The starting design is a nanobody directed at a DUF7848 domain-containing protein from an unclassified Streptomyces. All structures and outcomes here are computed rather than measured: they are likely, but unverified, predictions from a structural model.

Target sequence: MPQRPSETGTGGKSRSYRFREFTLIPDDLPDAEPVTHALQCAVCEDQGDAKTDLAAAKAWAVRHLRSNPEHFTYRHIVQRPYRFQPGAWQ

Starting nanobody: QVQLVESGGGSVQAGGSLRLSCAASGQPVSKLTLGWFRQAPGKEREGVAALNPSNGRTYYADSVKGRFTVSLDNAKNTVYLQMNSLKPEDTALYYCAAVGYTPLVSTEEAFYKYWGQGTQVTVSA

Predicted structure:
């Protein structure tokens, strides 16, 4: 008697769902946006030019204080790119 | 995808005025952060102005503060650079640049993704 491969001969809905898990990581690919920094005065909400160098961003706040001697508090705003990194198919 | 086309460049005597236009397509200017850059012969390209329409923030380089003003017309999807009290050192090729939504403004080139072809401004003494 010939042996046949085992099969599940059902016409039902044996649909499998393929998907990928993704992990959110910093985007360090060559074409990624740069990390940028700006300082914003917390007293008057004036805001400096966004810079890739944090020291350059802080320099604006120093100049702002010279022009506004009682404006002591600042917010550091950072724009950092992230991307999803795909994992294995599930 | 965003396309930017500058216009309005030309020749003018020192003390004069010009208004540059940057017509955008592909995205509303209200959803972009925009910058104006210039490159004089033999010099590096430098940022002169930036505008974030979503929060109203602007930034101007010290060399143009009080003389240059950015503005926008949403209906025409166009950003303007009004240049007053022009000096010979303002002579340069002027570029419009854009990037998507961000709370920041910047005069650094690396901040921007989309660039126009440039429009020449020449200021004679």
């Amino acid at each position: 008697m010939p042996q046949r491969p085992s099969e599940t001969g059902t016409g039902g809905k044996s649909r499998s769902y393929r998907f990928r898990e993704f992990t959110l990581i910093p985007d360090d690919l060559p074409d990624a946006e740069p990390v940028t920094h700006a300082l914003q005065c917390a007293v008057c909400e004036d805001q400096g030019d966004a810079k890739t160098d944090l020291a350059a961003a802080k320099a604006w706040a120093v100049r702002h204080l010279r022009s506004n001697p009682e404006h002591f508090t600042y917010r550091h705003i950072v724009q950092r790119p992230y991307r999803f990194q795909p994992g294995a198919w599930q | 995808q965003v396309q930017l086309v500058e216009s309005g460049g030309g020749s003018v005597q020192a003390g004069g005025s010009l208004r540059l236009s940057c017509a955008a397509s592909g995205q509303p200017v209200s959803k972009l952060t925009l910058g104006w850059f210039r490159q004089a012969p033999g010099k590096e390209r430098e940022g002169v102005a930036a505008l974030n329409p979503s929060n109203g923030r602007t930034y101007y380089a010290d060399s143009v503060k009080g003389r240059f003003t950015v503005s926008l017309d949403n209906a025409k999807n166009t950003v303007y650079l009004q240049m007053n009290s022009l000096k010979p050192e303002d002579t340069a090729l002027y570029y419009c640049a854009a990037v998507g939504y961000t709370p920041l403004v910047s005069t650094e080139e690396a901040f921007y993704k989309y660039w126009g072809q440039g429009t020449q401004v020449t200021v004679s003494a």

Numbering runs sequentially along each chain, without an antibody scheme. The binder sits mainly against the target loop E45 to T52. From CDR2, R57 and Y59 meet its first half, and from CDR3, V105 through E108 hydrogen-bond along its second. Binder T102, L104 and F111 reach the target's strands. Each mutant is made from the incumbent, the best design so far, and compared with it.

## Mutant 1

L104->Y with E108->W scores below the incumbent. Binder L104 nestles against target A50, I77 and Q79, while E108 lies along K51 and hydrogen-bonds to T52. The mutant has no reliable placement, perhaps because the rings crowd these sites.

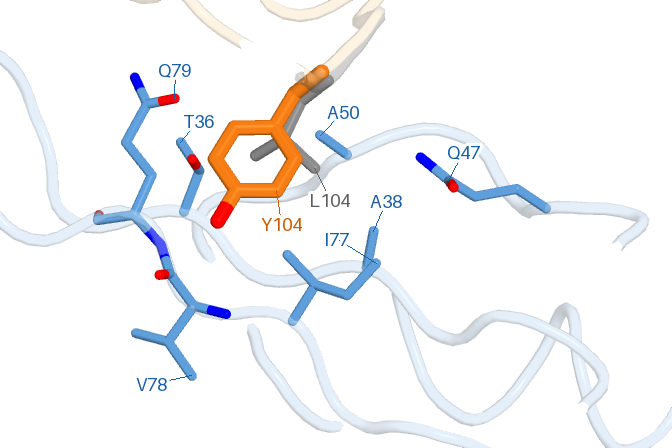
L104->Y overlaid on the earlier pose near target A50, I77 and Q79, with the old side chain gray, the new orange and target residues blue. The close-ups each come from a single predicted structure, whose polar contacts are dashed; only those that persist from model to model count as bonds in the text.

## Mutant 2

P103->K and S106->N are together predicted to impair binding. Binder P103 only grazes target Q47 and Q79, but S106 hydrogen-bonds to the backbone of target A50. The pose becomes uncertain. Losing proline may loosen CDR3, or asparagine may be too long for serine's place.

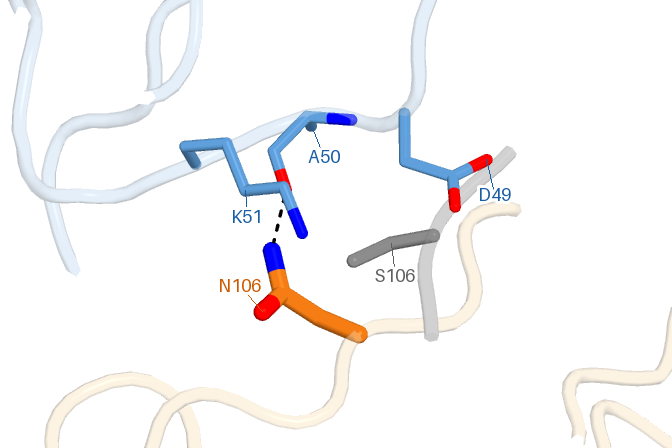
S106->N beside target D49, A50 and K51.

## Mutant 3

Pairing T102->K with S106->N is predicted to be harmful. Both original hydroxyl-bearing residues make hydrogen bonds, T102 to target Q79 and S106 to target A50. No dependable pose emerges, and the longer replacements may not suit such short-range bonds.

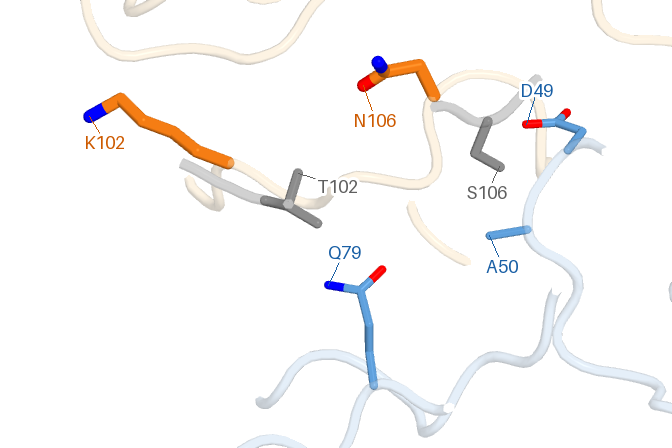
S106->N and T102->K with target D49, A50 and Q79.

## Mutant 4

S106->Y plus A110->E is predicted to destabilize the complex. Tyrosine puts a ring where serine fits against target A50, and glutamate brings charge where alanine brushes the nonpolar target P34. Either could explain why the model cannot settle on a pose.

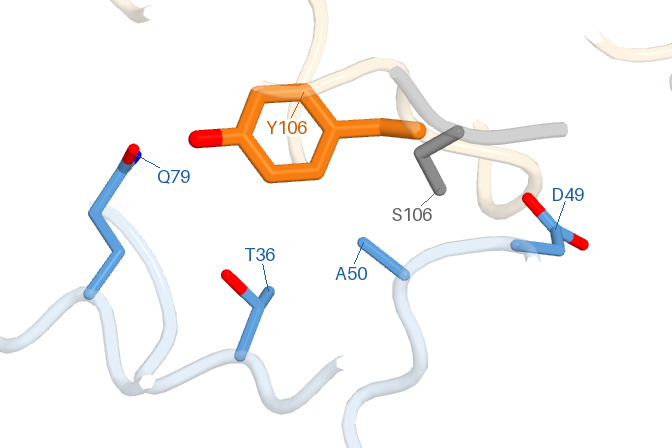
S106->Y overlaid on the earlier pose near target D49 and A50.

## Mutant 5

The mutant carrying R57->K and F111->M scores below the incumbent. Binder R57 hydrogen-bonds to target Q47 and the E45 backbone, and F111 rests on target T36. The new contacts are unresolved. Lysine keeps the charge without arginine's spread of donors, and methionine lacks a flat ring.

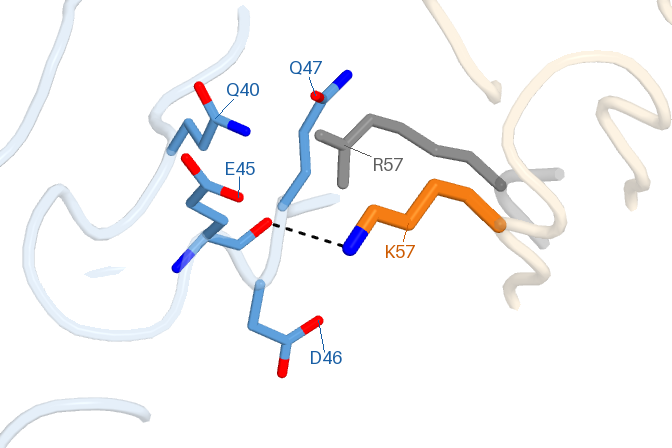
R57->K near target E45, D46 and Q47.

## Mutant 6

With Y59->W and L104->G, binding is predicted to be impaired. Binder Y59 covers target G48 and D49, where tryptophan would need more room. Glycine removes the side chain that meets target A50, I77 and Q79, plausibly leaving a gap. Docking is uncertain.

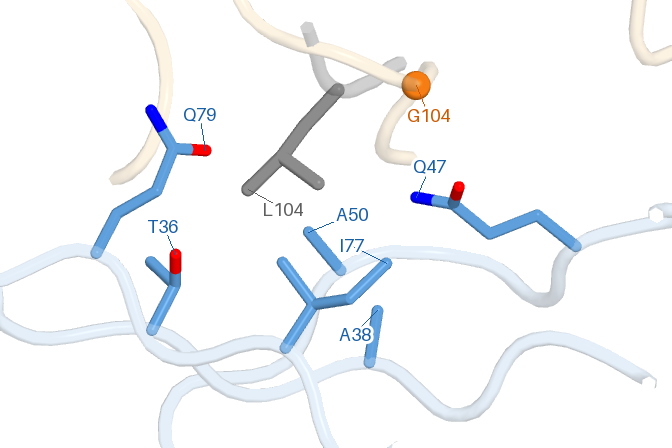
L104->G facing target A50, I77 and Q79.

## Mutant 7

E108->L and F111->I are a harmful pair in the prediction. Leucine cannot reproduce glutamate's side-chain hydrogen bonding at target T52 or complement the charge of nearby K51. Isoleucine changes the shape presented to target T36. Without a trustworthy pose, neither effect can be confirmed.

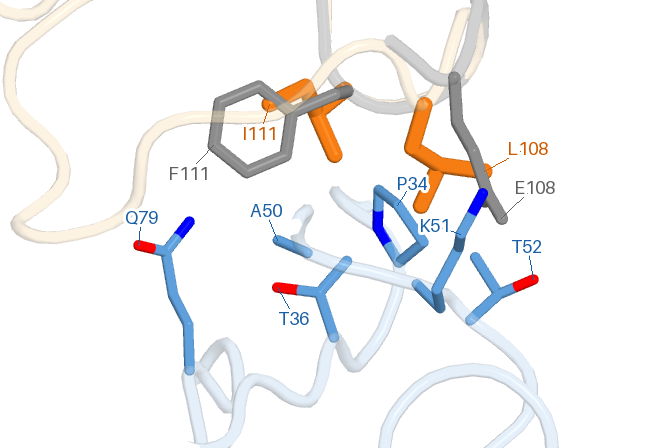
E108->L and F111->I overlaid on the earlier pose near target T36, K51 and T52.

## Mutant 8

T107->V combined with F111->G is predicted to destabilize the complex. Binder T107 hydrogen-bonds to target D49 through backbone and side chain. Valine has a similar shape but no hydroxyl, and glycine removes the ring from target T36. No convincing arrangement is found.

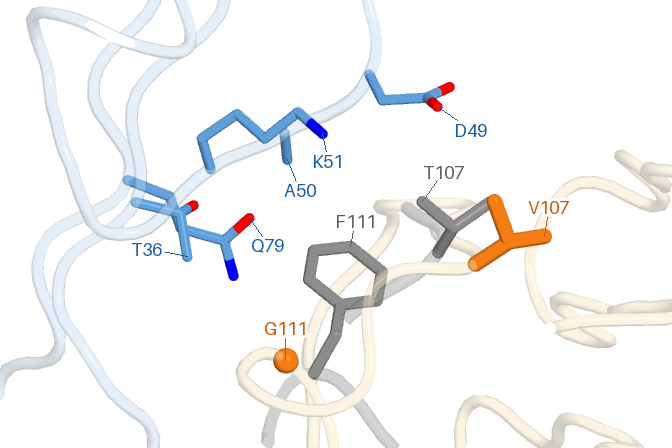
T107->V and F111->G with target T36 and D49.

## Mutant 9

S106->K with A110->Y scores below the incumbent. Small residues beside target A50 and P34 both become large, and the binder's placement is unclear. Crowding is a reasonable guess.

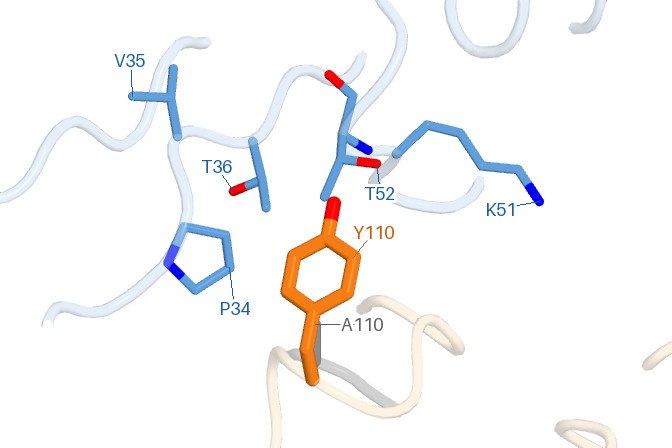
A110->Y overlaid on the earlier pose near target P34 and T36.

## Mutant 10

V105->M and A110->I are predicted to improve binding. Binder position 105 keeps its backbone hydrogen bond to the backbone of target A50, with no new side-chain contact. Isoleucine sits against target P34, which alanine only skimmed. That nonpolar contact is a plausible source of the gain, though the mutations are not tested separately. Both are carried forward.

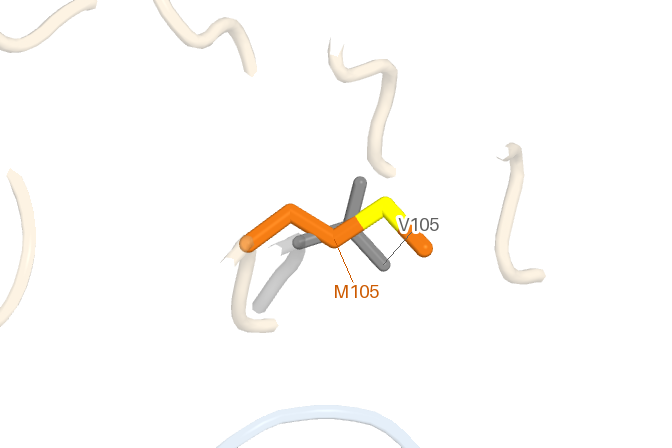
V105->M, with no target residue close enough to draw.

## Mutant 11

Y59->S together with P103->S scores below the new incumbent. Binder S59 hydrogen-bonds to target D49 but gives up the ring's cover of G48 and D49. Position 103 remains marginal, grazing target Q47 instead of Q79. Elsewhere, binder R57 gains a salt bridge to target D46, and T102 loses its packing against Q79. The polar gains apparently do not repay the lost packing.

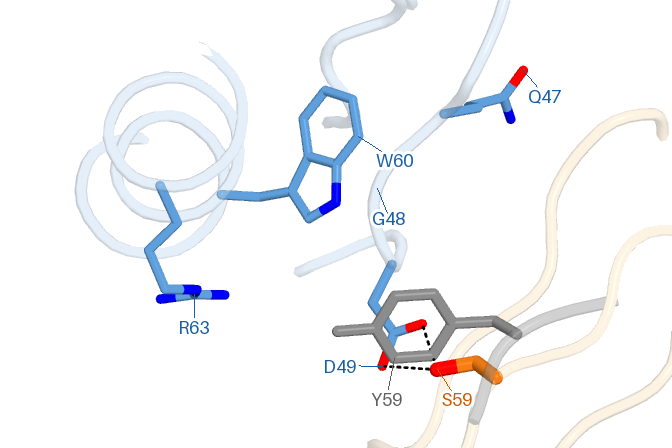
Y59->S near target G48, D49 and W60.

## Mutant 12

M105->I and I110->E are predicted to be very harmful, and the pose is no longer credible. Glutamate replaces the nonpolar contact on target P34 with a charge. Binder position 105 meets target A50 through its backbone, so the contacts say little about isoleucine's part.

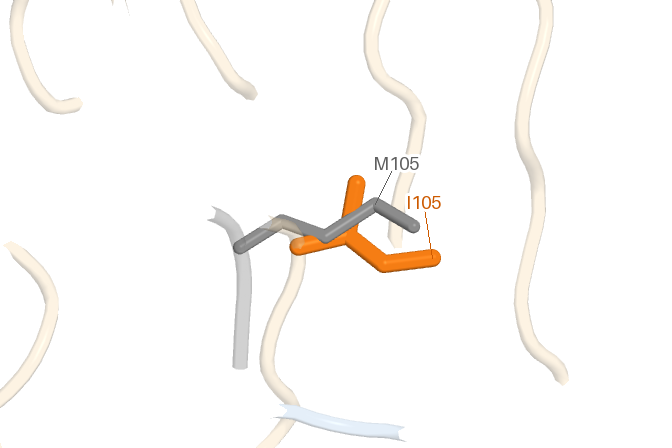
M105->I, with no target residue within drawing range.

## Mutant 13

Y59->W plus I110->Y scores far below the incumbent. Larger aromatic groups replace the residues lying against target G48, D49 and P34, and no firm pose results. These surfaces may not accommodate the extra bulk.

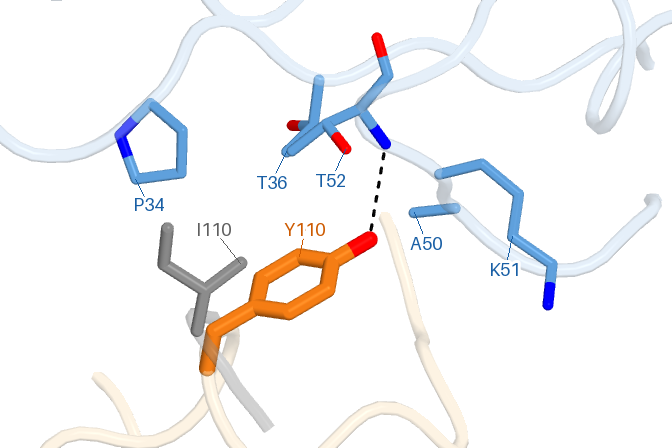
I110->Y near target P34 and T36.

## Mutant 14

L34->W in CDR1 and Y101->L in CDR3 are predicted to stabilize the complex. Neither binder position has a steady target contact before or after, so direct contacts do not explain the result. An effect on how the binder holds its loops is possible. Both mutations join the incumbent.

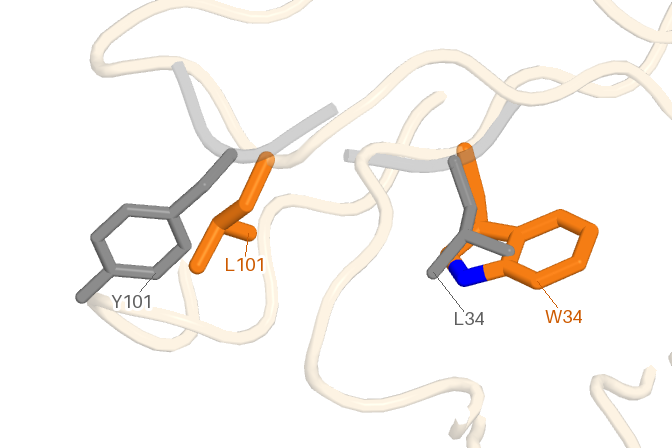
L34->W and Y101->L, with no target residue near enough to show.

## Mutant 15

T102->Y with S106->L is predicted to impair binding severely. Binder T102 now only skims target Q79, while S106 still bonds to the A50 backbone. Leucine cannot make that side-chain bond and, like every replacement tried at 106, is bigger than serine. The docking cannot be trusted.

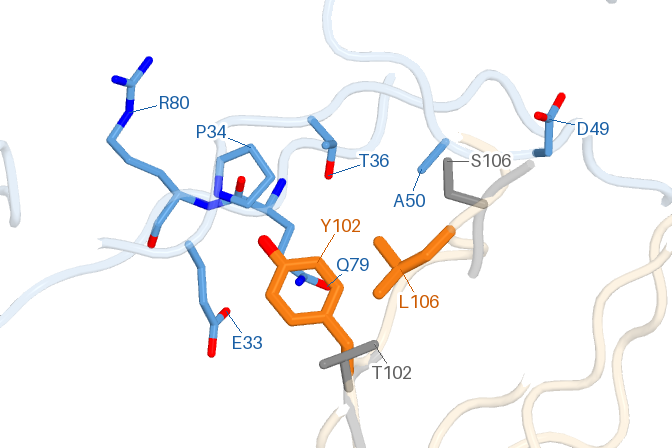
T102->Y and S106->L overlaid on the earlier pose near target A50 and Q79.

## Mutant 16

The combination of Y59->T and I110->V scores below the incumbent. Binder Y59 now spans target G48, D49 and helix residue W60, whereas threonine hardly reaches D49. Valine retains contact with target P34. Binder T102 regains its hydrogen bond to target Q79, but L104 loses A38. The missing ring is the likeliest cost.

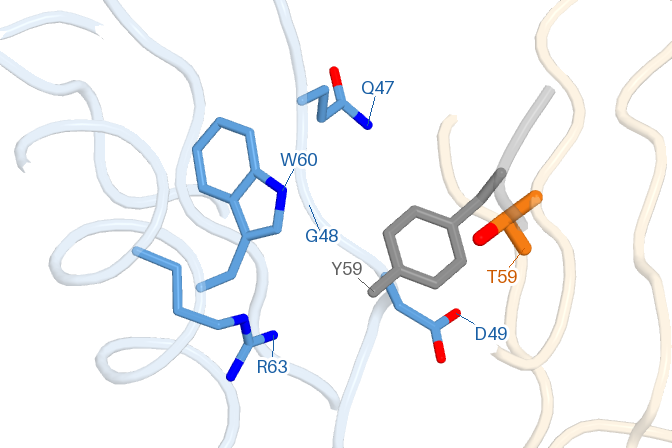
Y59->T near target G48, D49 and W60.

## Mutant 17

L104->F and T107->N are predicted to destabilize the complex greatly. In the incumbent, L104 fits among target A38, A50, I77 and Q79, with its backbone bonded to Q79, and T107 hydrogen-bonds to target D49 and K51. The mutant has no secure pose. Phenylalanine stays nonpolar and asparagine polar, which suggests that shape matters too.

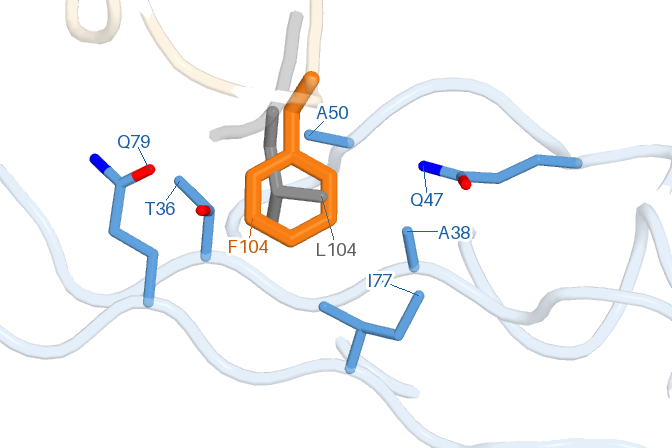
L104->F among target A38, A50, I77 and Q79.

## Mutant 18

For L104->K with T107->V, the predicted harm is large. Lysine brings charge to a mostly nonpolar target patch around A38, A50 and I77, and valine removes the hydroxyl beside target D49 and K51. Both are plausible costs, though the new contacts cannot be established.

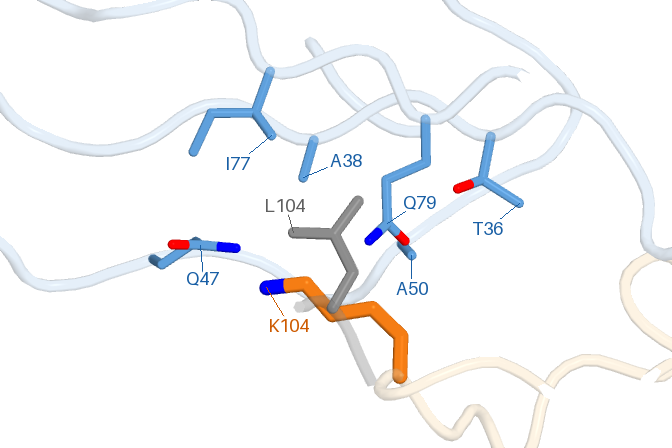
L104->K among target A38, A50, I77 and Q79.

## Mutant 19

M105->A and S106->N score far below the incumbent. Both binder positions hydrogen-bond to the backbone of target A50, and the mutant's placement is undetermined. Alanine could in principle keep the backbone bond, so suspicion falls on asparagine, although it is never tested alone.

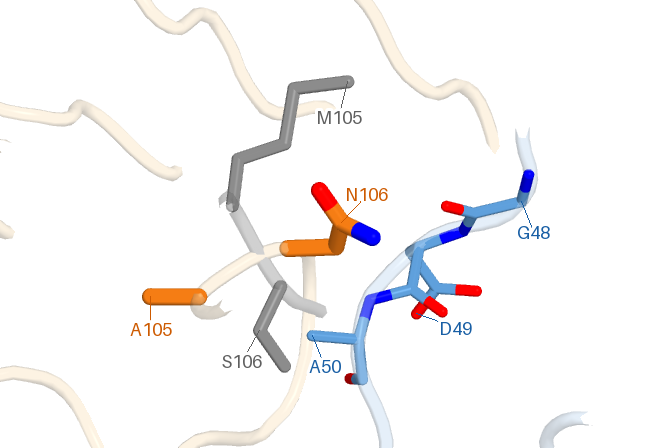
S106->N and M105->A overlaid on the earlier pose near target G48, D49 and A50.

## The final design

The best design is mutant 14, carrying L34->W, Y101->L, V105->M and A110->I. It scores far above the start, with a moderately confident predicted interface.

Final sequence: QVQLVESGGGSVQAGGSLRLSCAASGQPVSKLTWGWFRQAPGKEREGVAALNPSNGRTYYADSVKGRFTVSLDNAKNTVYLQMNSLKPEDTALYYCAAVGLTPLMSTEEIFYKYWGQGTQVTVSA

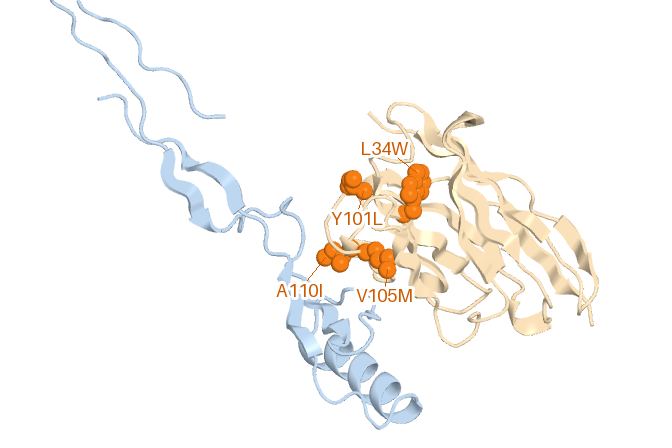
The final complex, with the target pale blue, the binder pale orange and side chains that differ from the start as orange spheres.

## What this target wants

The predictions favor a CDR3 that hydrogen-bonds along target D49 to T52. It uses the backbone at binder position 105, a small serine at 106, threonine's hydroxyl at 107 and glutamate at 108. Around this polar run they favor fitted nonpolar groups: leucine at 104 against target A38, A50, I77 and Q79, isoleucine at 110 on P34, and phenylalanine at 111 on T36. In CDR2, they favor arginine at 57 for target E45 and Q47, and tyrosine at 59 over G48, D49 and W60. Binder W34 and L101 are favored as a pair despite lacking steady target contacts.

The changes to avoid are larger residues at 106, rings, charge or glycine at 104, glutamate or tyrosine at 110, shrinking or enlarging Y59, and replacing T107, E108 or F111. Every mutation was tested with a partner, so these preferences for individual positions remain inferences.